# Design review: a minibinder against dihydroneopterin aldolase

The target was dihydroneopterin aldolase from Methanonatronarchaeia, possibly a single domain of the protein. Its binding site consisted mainly of a helix face and a neighbouring strand.

Target sequence: MNSKIEDSGLFSGNVGDGERCCFELGISLATVFHQFVGTPVGLDSVSEVEKAIETSVCEQPFVIDVKIEISRDEWDGYSSLKPEEINAWVTVSYNDVTVYGRLSFVEELDYPLMWIEEKEVK

Starting binder, 81 residues: GYDFEESEEILDKLIDLSLKYFQEYFGDFSDEFVDYIEQRASDKVFELMKNGISGISKEQLLVIVADVMIDYFAQEALRKQ

All structures and binding changes described here were computed, not measured.

The binder's third helix lay against target helix residues E19 to H34 and reached strand residues M114 to K119. Its first helix approached target R20 and F23, while its second met target Y111. Each variant was compared with the parent, meaning the best design up to that point.

## F22->L

The F22->L substitution in binder helix 1 was classed as affinity-enhancing in the prediction. Leucine kept the contact that phenylalanine had made with target F23, and binder Y21 gained a hydrogen bond to the backbone of target R20. The smaller side chain may have let the helix settle more favorably. L22 was carried forward.

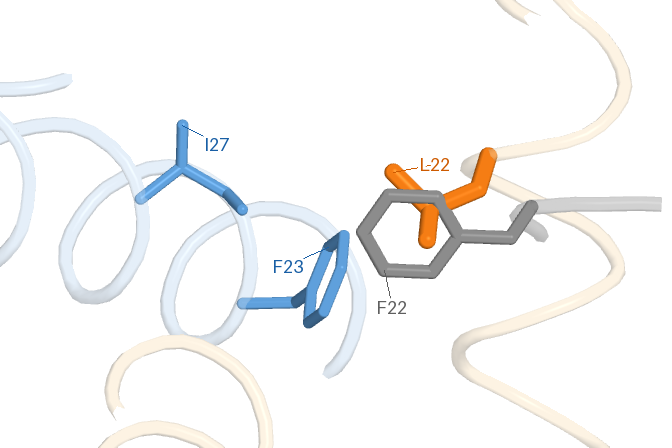
F22->L beside target F23 and I27, with the old side chain gray, the new one orange and target residues blue. In every panel, a dashed line is a polar contact in that particular model; a bond that most other predictions lack is treated as absent in the text.

## A66->I

With A66->I in helix 3, predicted binding was greatly diminished. Alanine had nestled against target F23, G26 and I27, whereas the isoleucine variant could not be placed reliably. Glycine lets a neighbouring helix come very close, which probably left no room for a branched side chain. The parent kept A66.

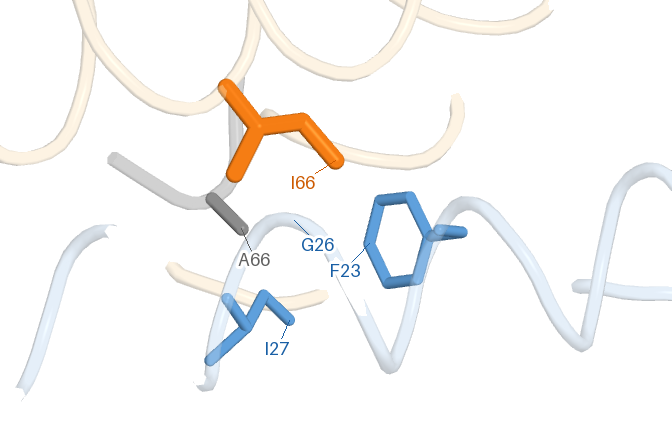
A66->I with target F23, G26 and I27.

## D67->F

The sequence containing D67->F in helix 3 was predicted to bind far more loosely. Aspartate had touched target A30 and M114 and hydrogen-bonded to H34. Phenylalanine also reached target L29, F33, L103, Y111 and P112, but gave up that hydrogen bond, and helix 1 lost contacts with target E19, R20 and P61. The wider hydrophobic contact apparently could not repay these losses, and D67 stayed.

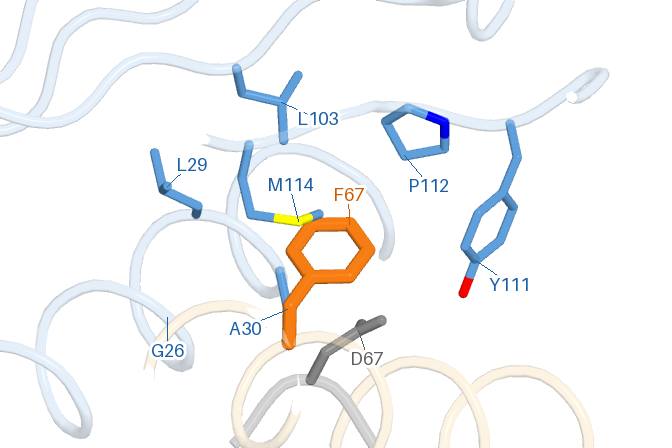
D67->F among target G26, L29, A30, L103, Y111, P112 and M114.

## Q60->N

Q60->N, also in helix 3, was computed to be strongly affinity-reducing. Glutamine had hydrogen-bonded to the backbone of target M114 and rested against W115. Asparagine, one methylene shorter, bonded to the backbone of target I116 instead. The binder shifted, and helix 1 lost contacts with target E19, R20 and F23 while picking up V15. Glutamine's reach seemed to keep the binder in register, and it was retained.

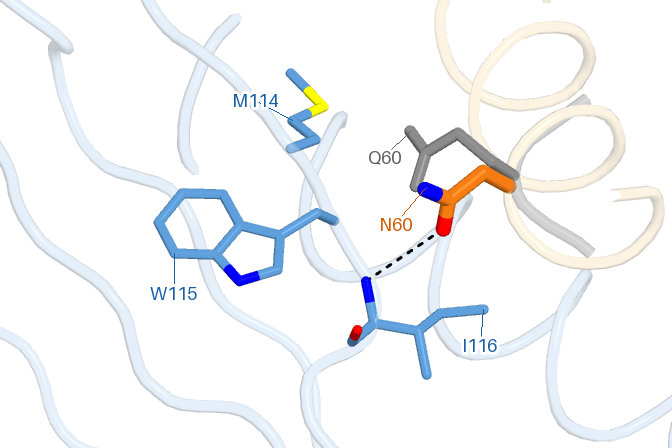
Q60->N alongside target M114, W115 and I116.

## A66->V

Modelled binding fell sharply under A66->V. No dependable arrangement of the complex emerged to replace alanine's fit against target F23, G26 and I27. Valine is smaller than isoleucine, so even modest added bulk appeared excessive, although the beta-branching they share also suits helices less well. The substitution was dropped.

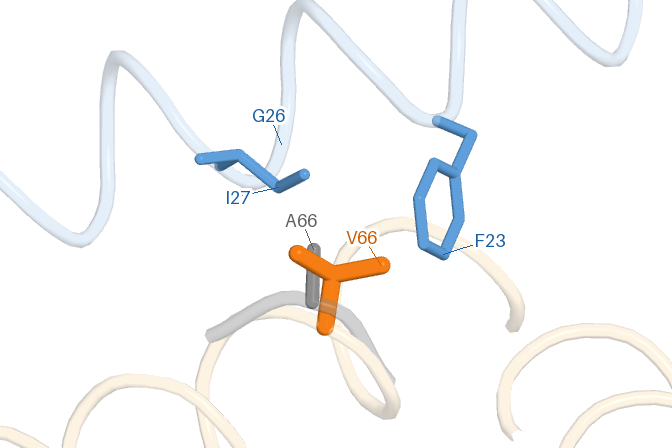
A66->V with target F23, G26 and I27.

## I70->M

The binder carrying I70->M in helix 3 was predicted to hold the target about as tightly as the parent. Methionine preserved isoleucine's contacts with target I27 and A30 but not the one with H34. Hydrophobic cover of I27 and A30 may have been sufficient here. I70 remained.

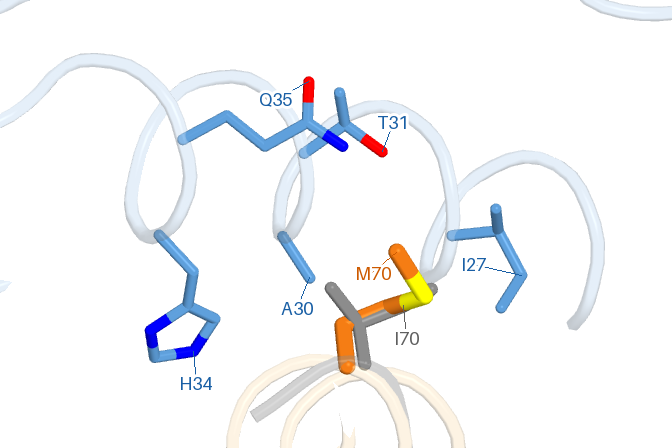
I70->M near target I27, A30, T31, H34 and Q35.

## D67->N

The prediction classed D67->N as strongly affinity-reducing. Asparagine still touched target A30, but lost M114 and hydrogen-bonded to the backbone of G26 rather than to H34. The binder moved, and its Y25 left target P61. Since asparagine is nearly the size of aspartate, and both replacements lost the H34 bond, the carboxylate's pairing with histidine probably mattered. D67 was kept.

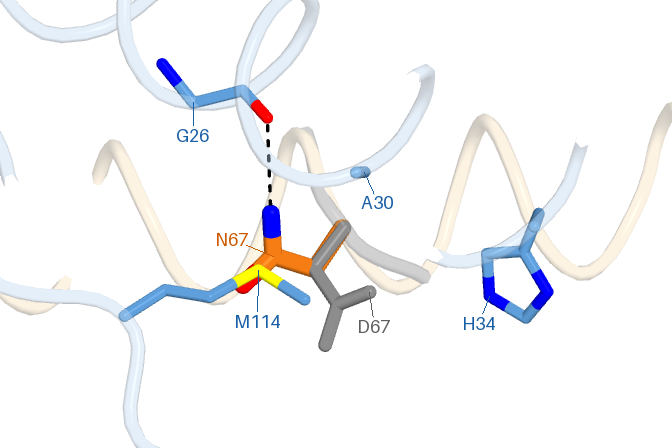
D67->N with target G26, A30, H34 and M114.

## E59->L

E59->L in helix 3 greatly diminished computed binding. Glutamate had lain against target C22 and I116 while forming a salt bridge with K119. Leucine touched target E19, C22 and K119 but offered no charge. The binder shifted, and helix 1 lost interactions with target E19 and R20, suggesting that the bridge to K119 helped position the whole binder. The parent was unchanged.

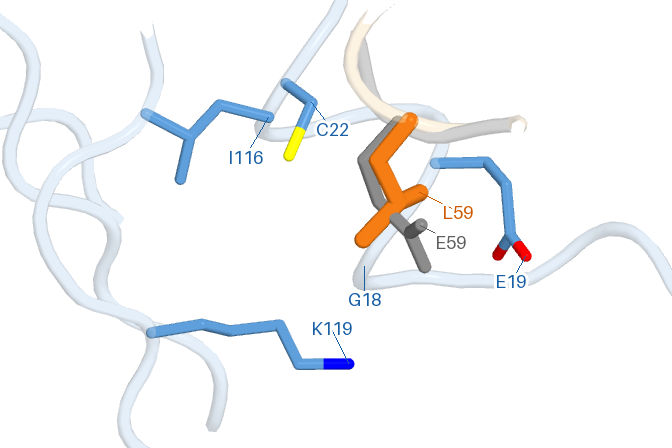
E59->L among target G18, E19, C22, I116 and K119.

## E59->W

The sequence containing E59->W was expected to bind much more loosely. Its placement on the target was too uncertain for contacts to be read. Tryptophan could not reproduce the salt bridge to target K119, and its ring may also have crowded C22 and I116. It was not adopted.

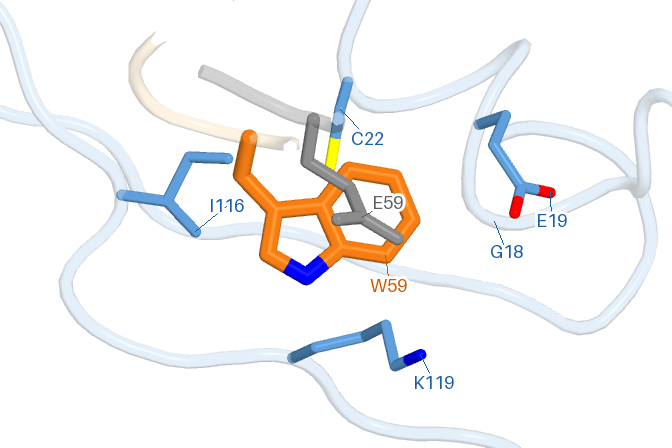
E59->W with target G18, E19, C22, I116 and K119.

## Y21->H

Y21->H in helix 1 was predicted to be affinity-reducing. Like tyrosine, histidine lay against target R20 and F23, but the hydrogen bond to the R20 backbone disappeared, as did the packing of binder K58 against target E19. The shorter ring plausibly could not reach as far as tyrosine's hydroxyl. Y21 stayed.

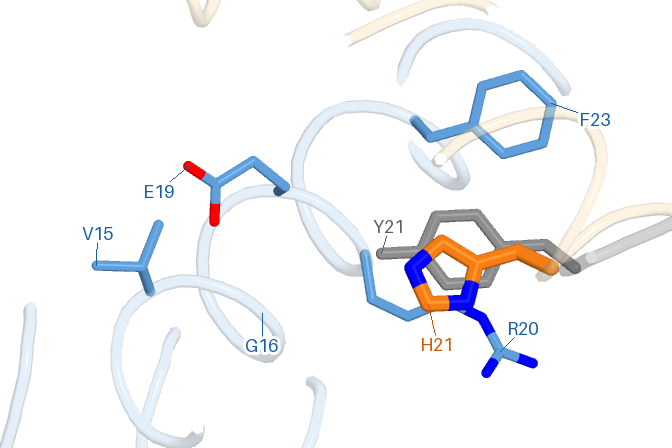
Y21->H near target V15, G16, E19, R20 and F23.

## Y25->R

Predicted binding was enhanced by Y25->R in helix 1. Tyrosine had hydrogen-bonded to target E24 and touched P61. Arginine formed a salt bridge with that same glutamate, which seemingly outweighed both the lost proline contact and the nearby positive charge of target R20. This variant, carrying L22 and R25, became the parent.

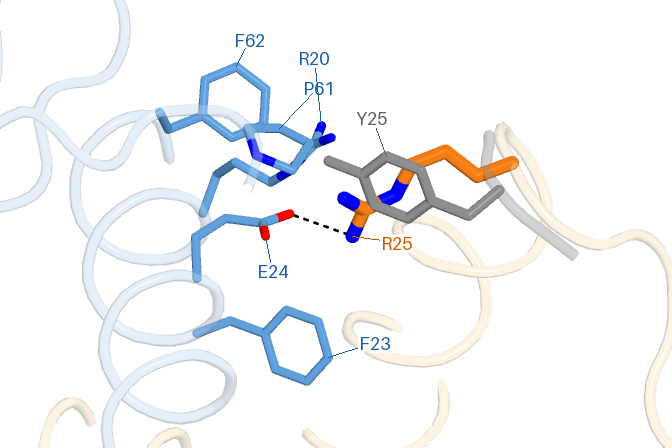
Y25->R with target R20, F23, E24, P61 and F62.

## L48->I

The sequence with L48->I in helix 2 bound with about the same tightness in the model. Isoleucine maintained the contact with target Y111 and added L113, while binder N51 came against target L109. These additions brought no evident benefit, and L48 was retained.

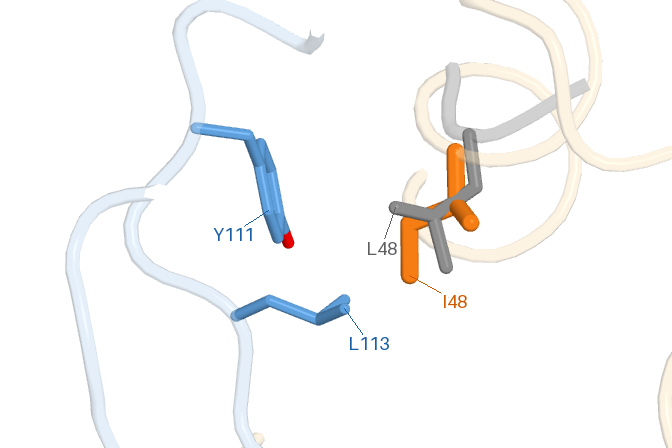
L48->I beside target Y111 and L113.

## E24->K

E24->K, at the binder's own E24 in helix 1, was computed to be affinity-reducing. The glutamate had formed a salt bridge with target R20, whereas lysine found no lasting partner. Binder Y21 also lost its contact with target E19 and its bond to the R20 backbone. Reversing the charge probably pushed this stretch away from the target arginine, and the substitution was discarded.

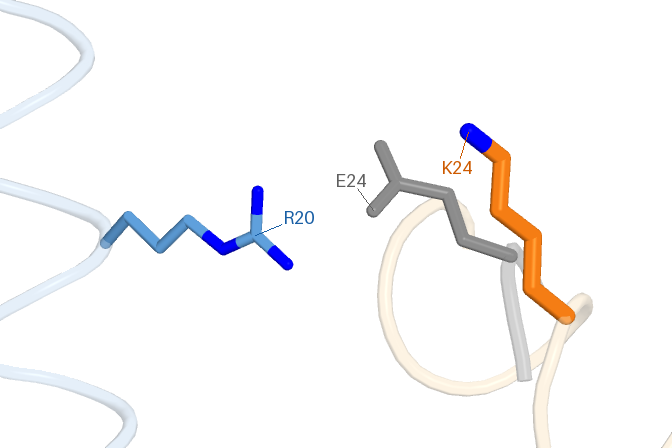
Binder E24->K with target R20.

## S18->V

Modelled binding was diminished by S18->V in helix 1. Both side chains touched target F23, but their neighbours rearranged. Binder L14 and L17 gained contacts in the region of target L10 and V15, while binder L17 and Y21 left target E19 and Y21 lost its bond to the R20 backbone. Valine's bulk may have nudged the helix aside. S18 remained.

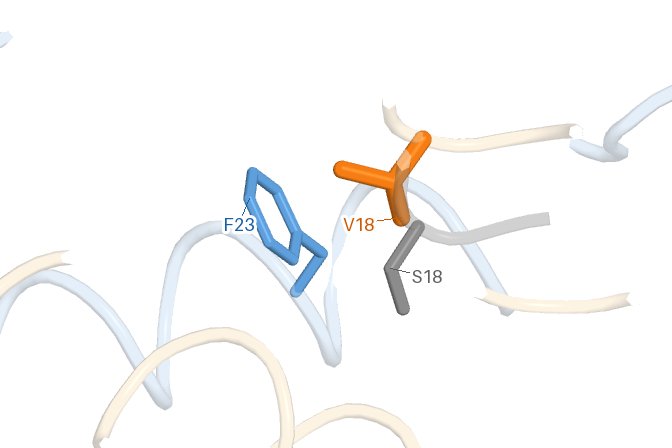
S18->V beside target F23.

## E59->M

The binder containing E59->M was predicted to bind far more loosely. Methionine preserved the contacts with target C22 and I116 and added G18 and E19, yet lacked the salt bridge to K119. The binder shifted, with helix 1 again losing interactions at target E19 and R20. Poor predictions for leucine, tryptophan and methionine alike pointed to the missing charge more than to shape. E59 was kept.

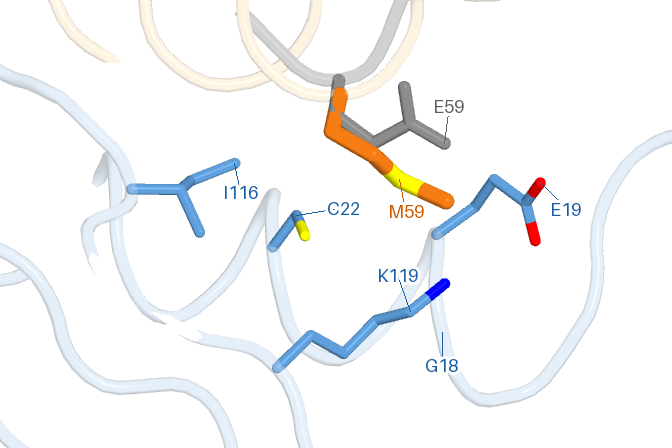
E59->M among target G18, E19, C22, I116 and K119.

## L48->M

L48->M was classed as roughly affinity-neutral in the prediction. Methionine rested against target Y111 as leucine had, although binder K44 lost its hydrogen bond to that tyrosine. The bond therefore seemed to contribute little, and the parent stood.

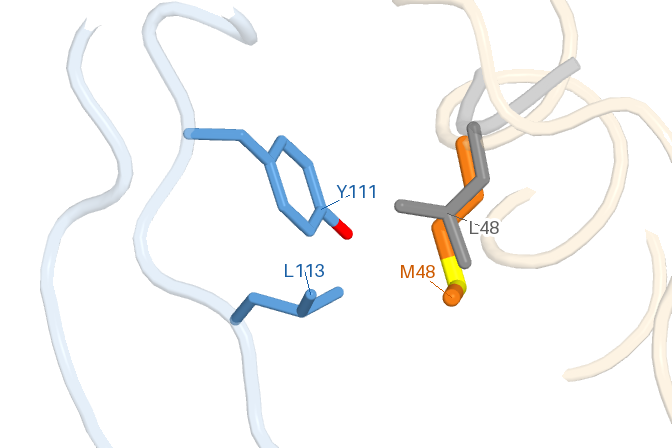
L48->M beside target Y111 and L113.

## The resulting design

The best design combined F22->L and Y25->R, and its predicted binding was far better than that of the starting binder. Its interface was modelled with confidence.

Final sequence: GYDFEESEEILDKLIDLSLKYLQERFGDFSDEFVDYIEQRASDKVFELMKNGISGISKEQLLVIVADVMIDYFAQEALRKQ

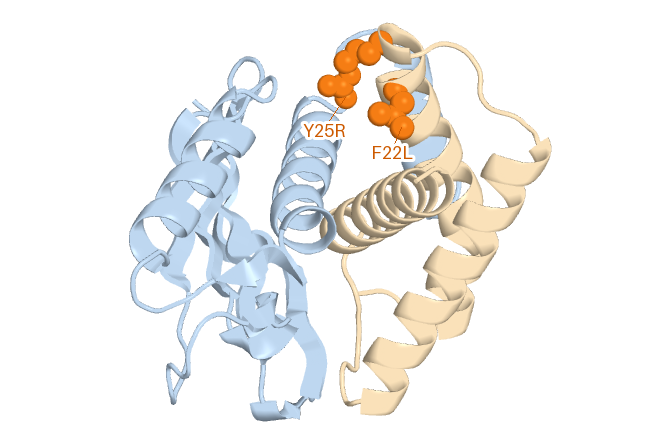
The whole final complex, with the target pale blue, the binder pale orange and the side chains that differ from the start as orange spheres.

## What this target wants from a binder

The predictions favored a closely fitted helix 3 as the core of the interface. It called for a small alanine at binder position 66, opposite target G26, and for specific polar anchors: glutamate at 59 for target K119, glutamine at 60 for the M114 backbone, and aspartate at 67 for H34. Every substitution tried at these positions carried a large predicted cost.

The gains came from helix 1. Around target F23, the predictions preferred serine to valine at binder position 18 and leucine to phenylalanine at 22, with tyrosine at 21 reaching the target R20 backbone. They also favored complementary charges, pairing binder E24 with target R20 and binder R25 with target E24. Binder positions 48 and 70 accepted the other hydrophobic side chains tried, without improvement.

The predictions argued against branched bulk at binder position 66, shorter side chains at 21 or 60, a positive charge at 24, and trading either acidic anchor for a neutral residue, even one that touched more of the target.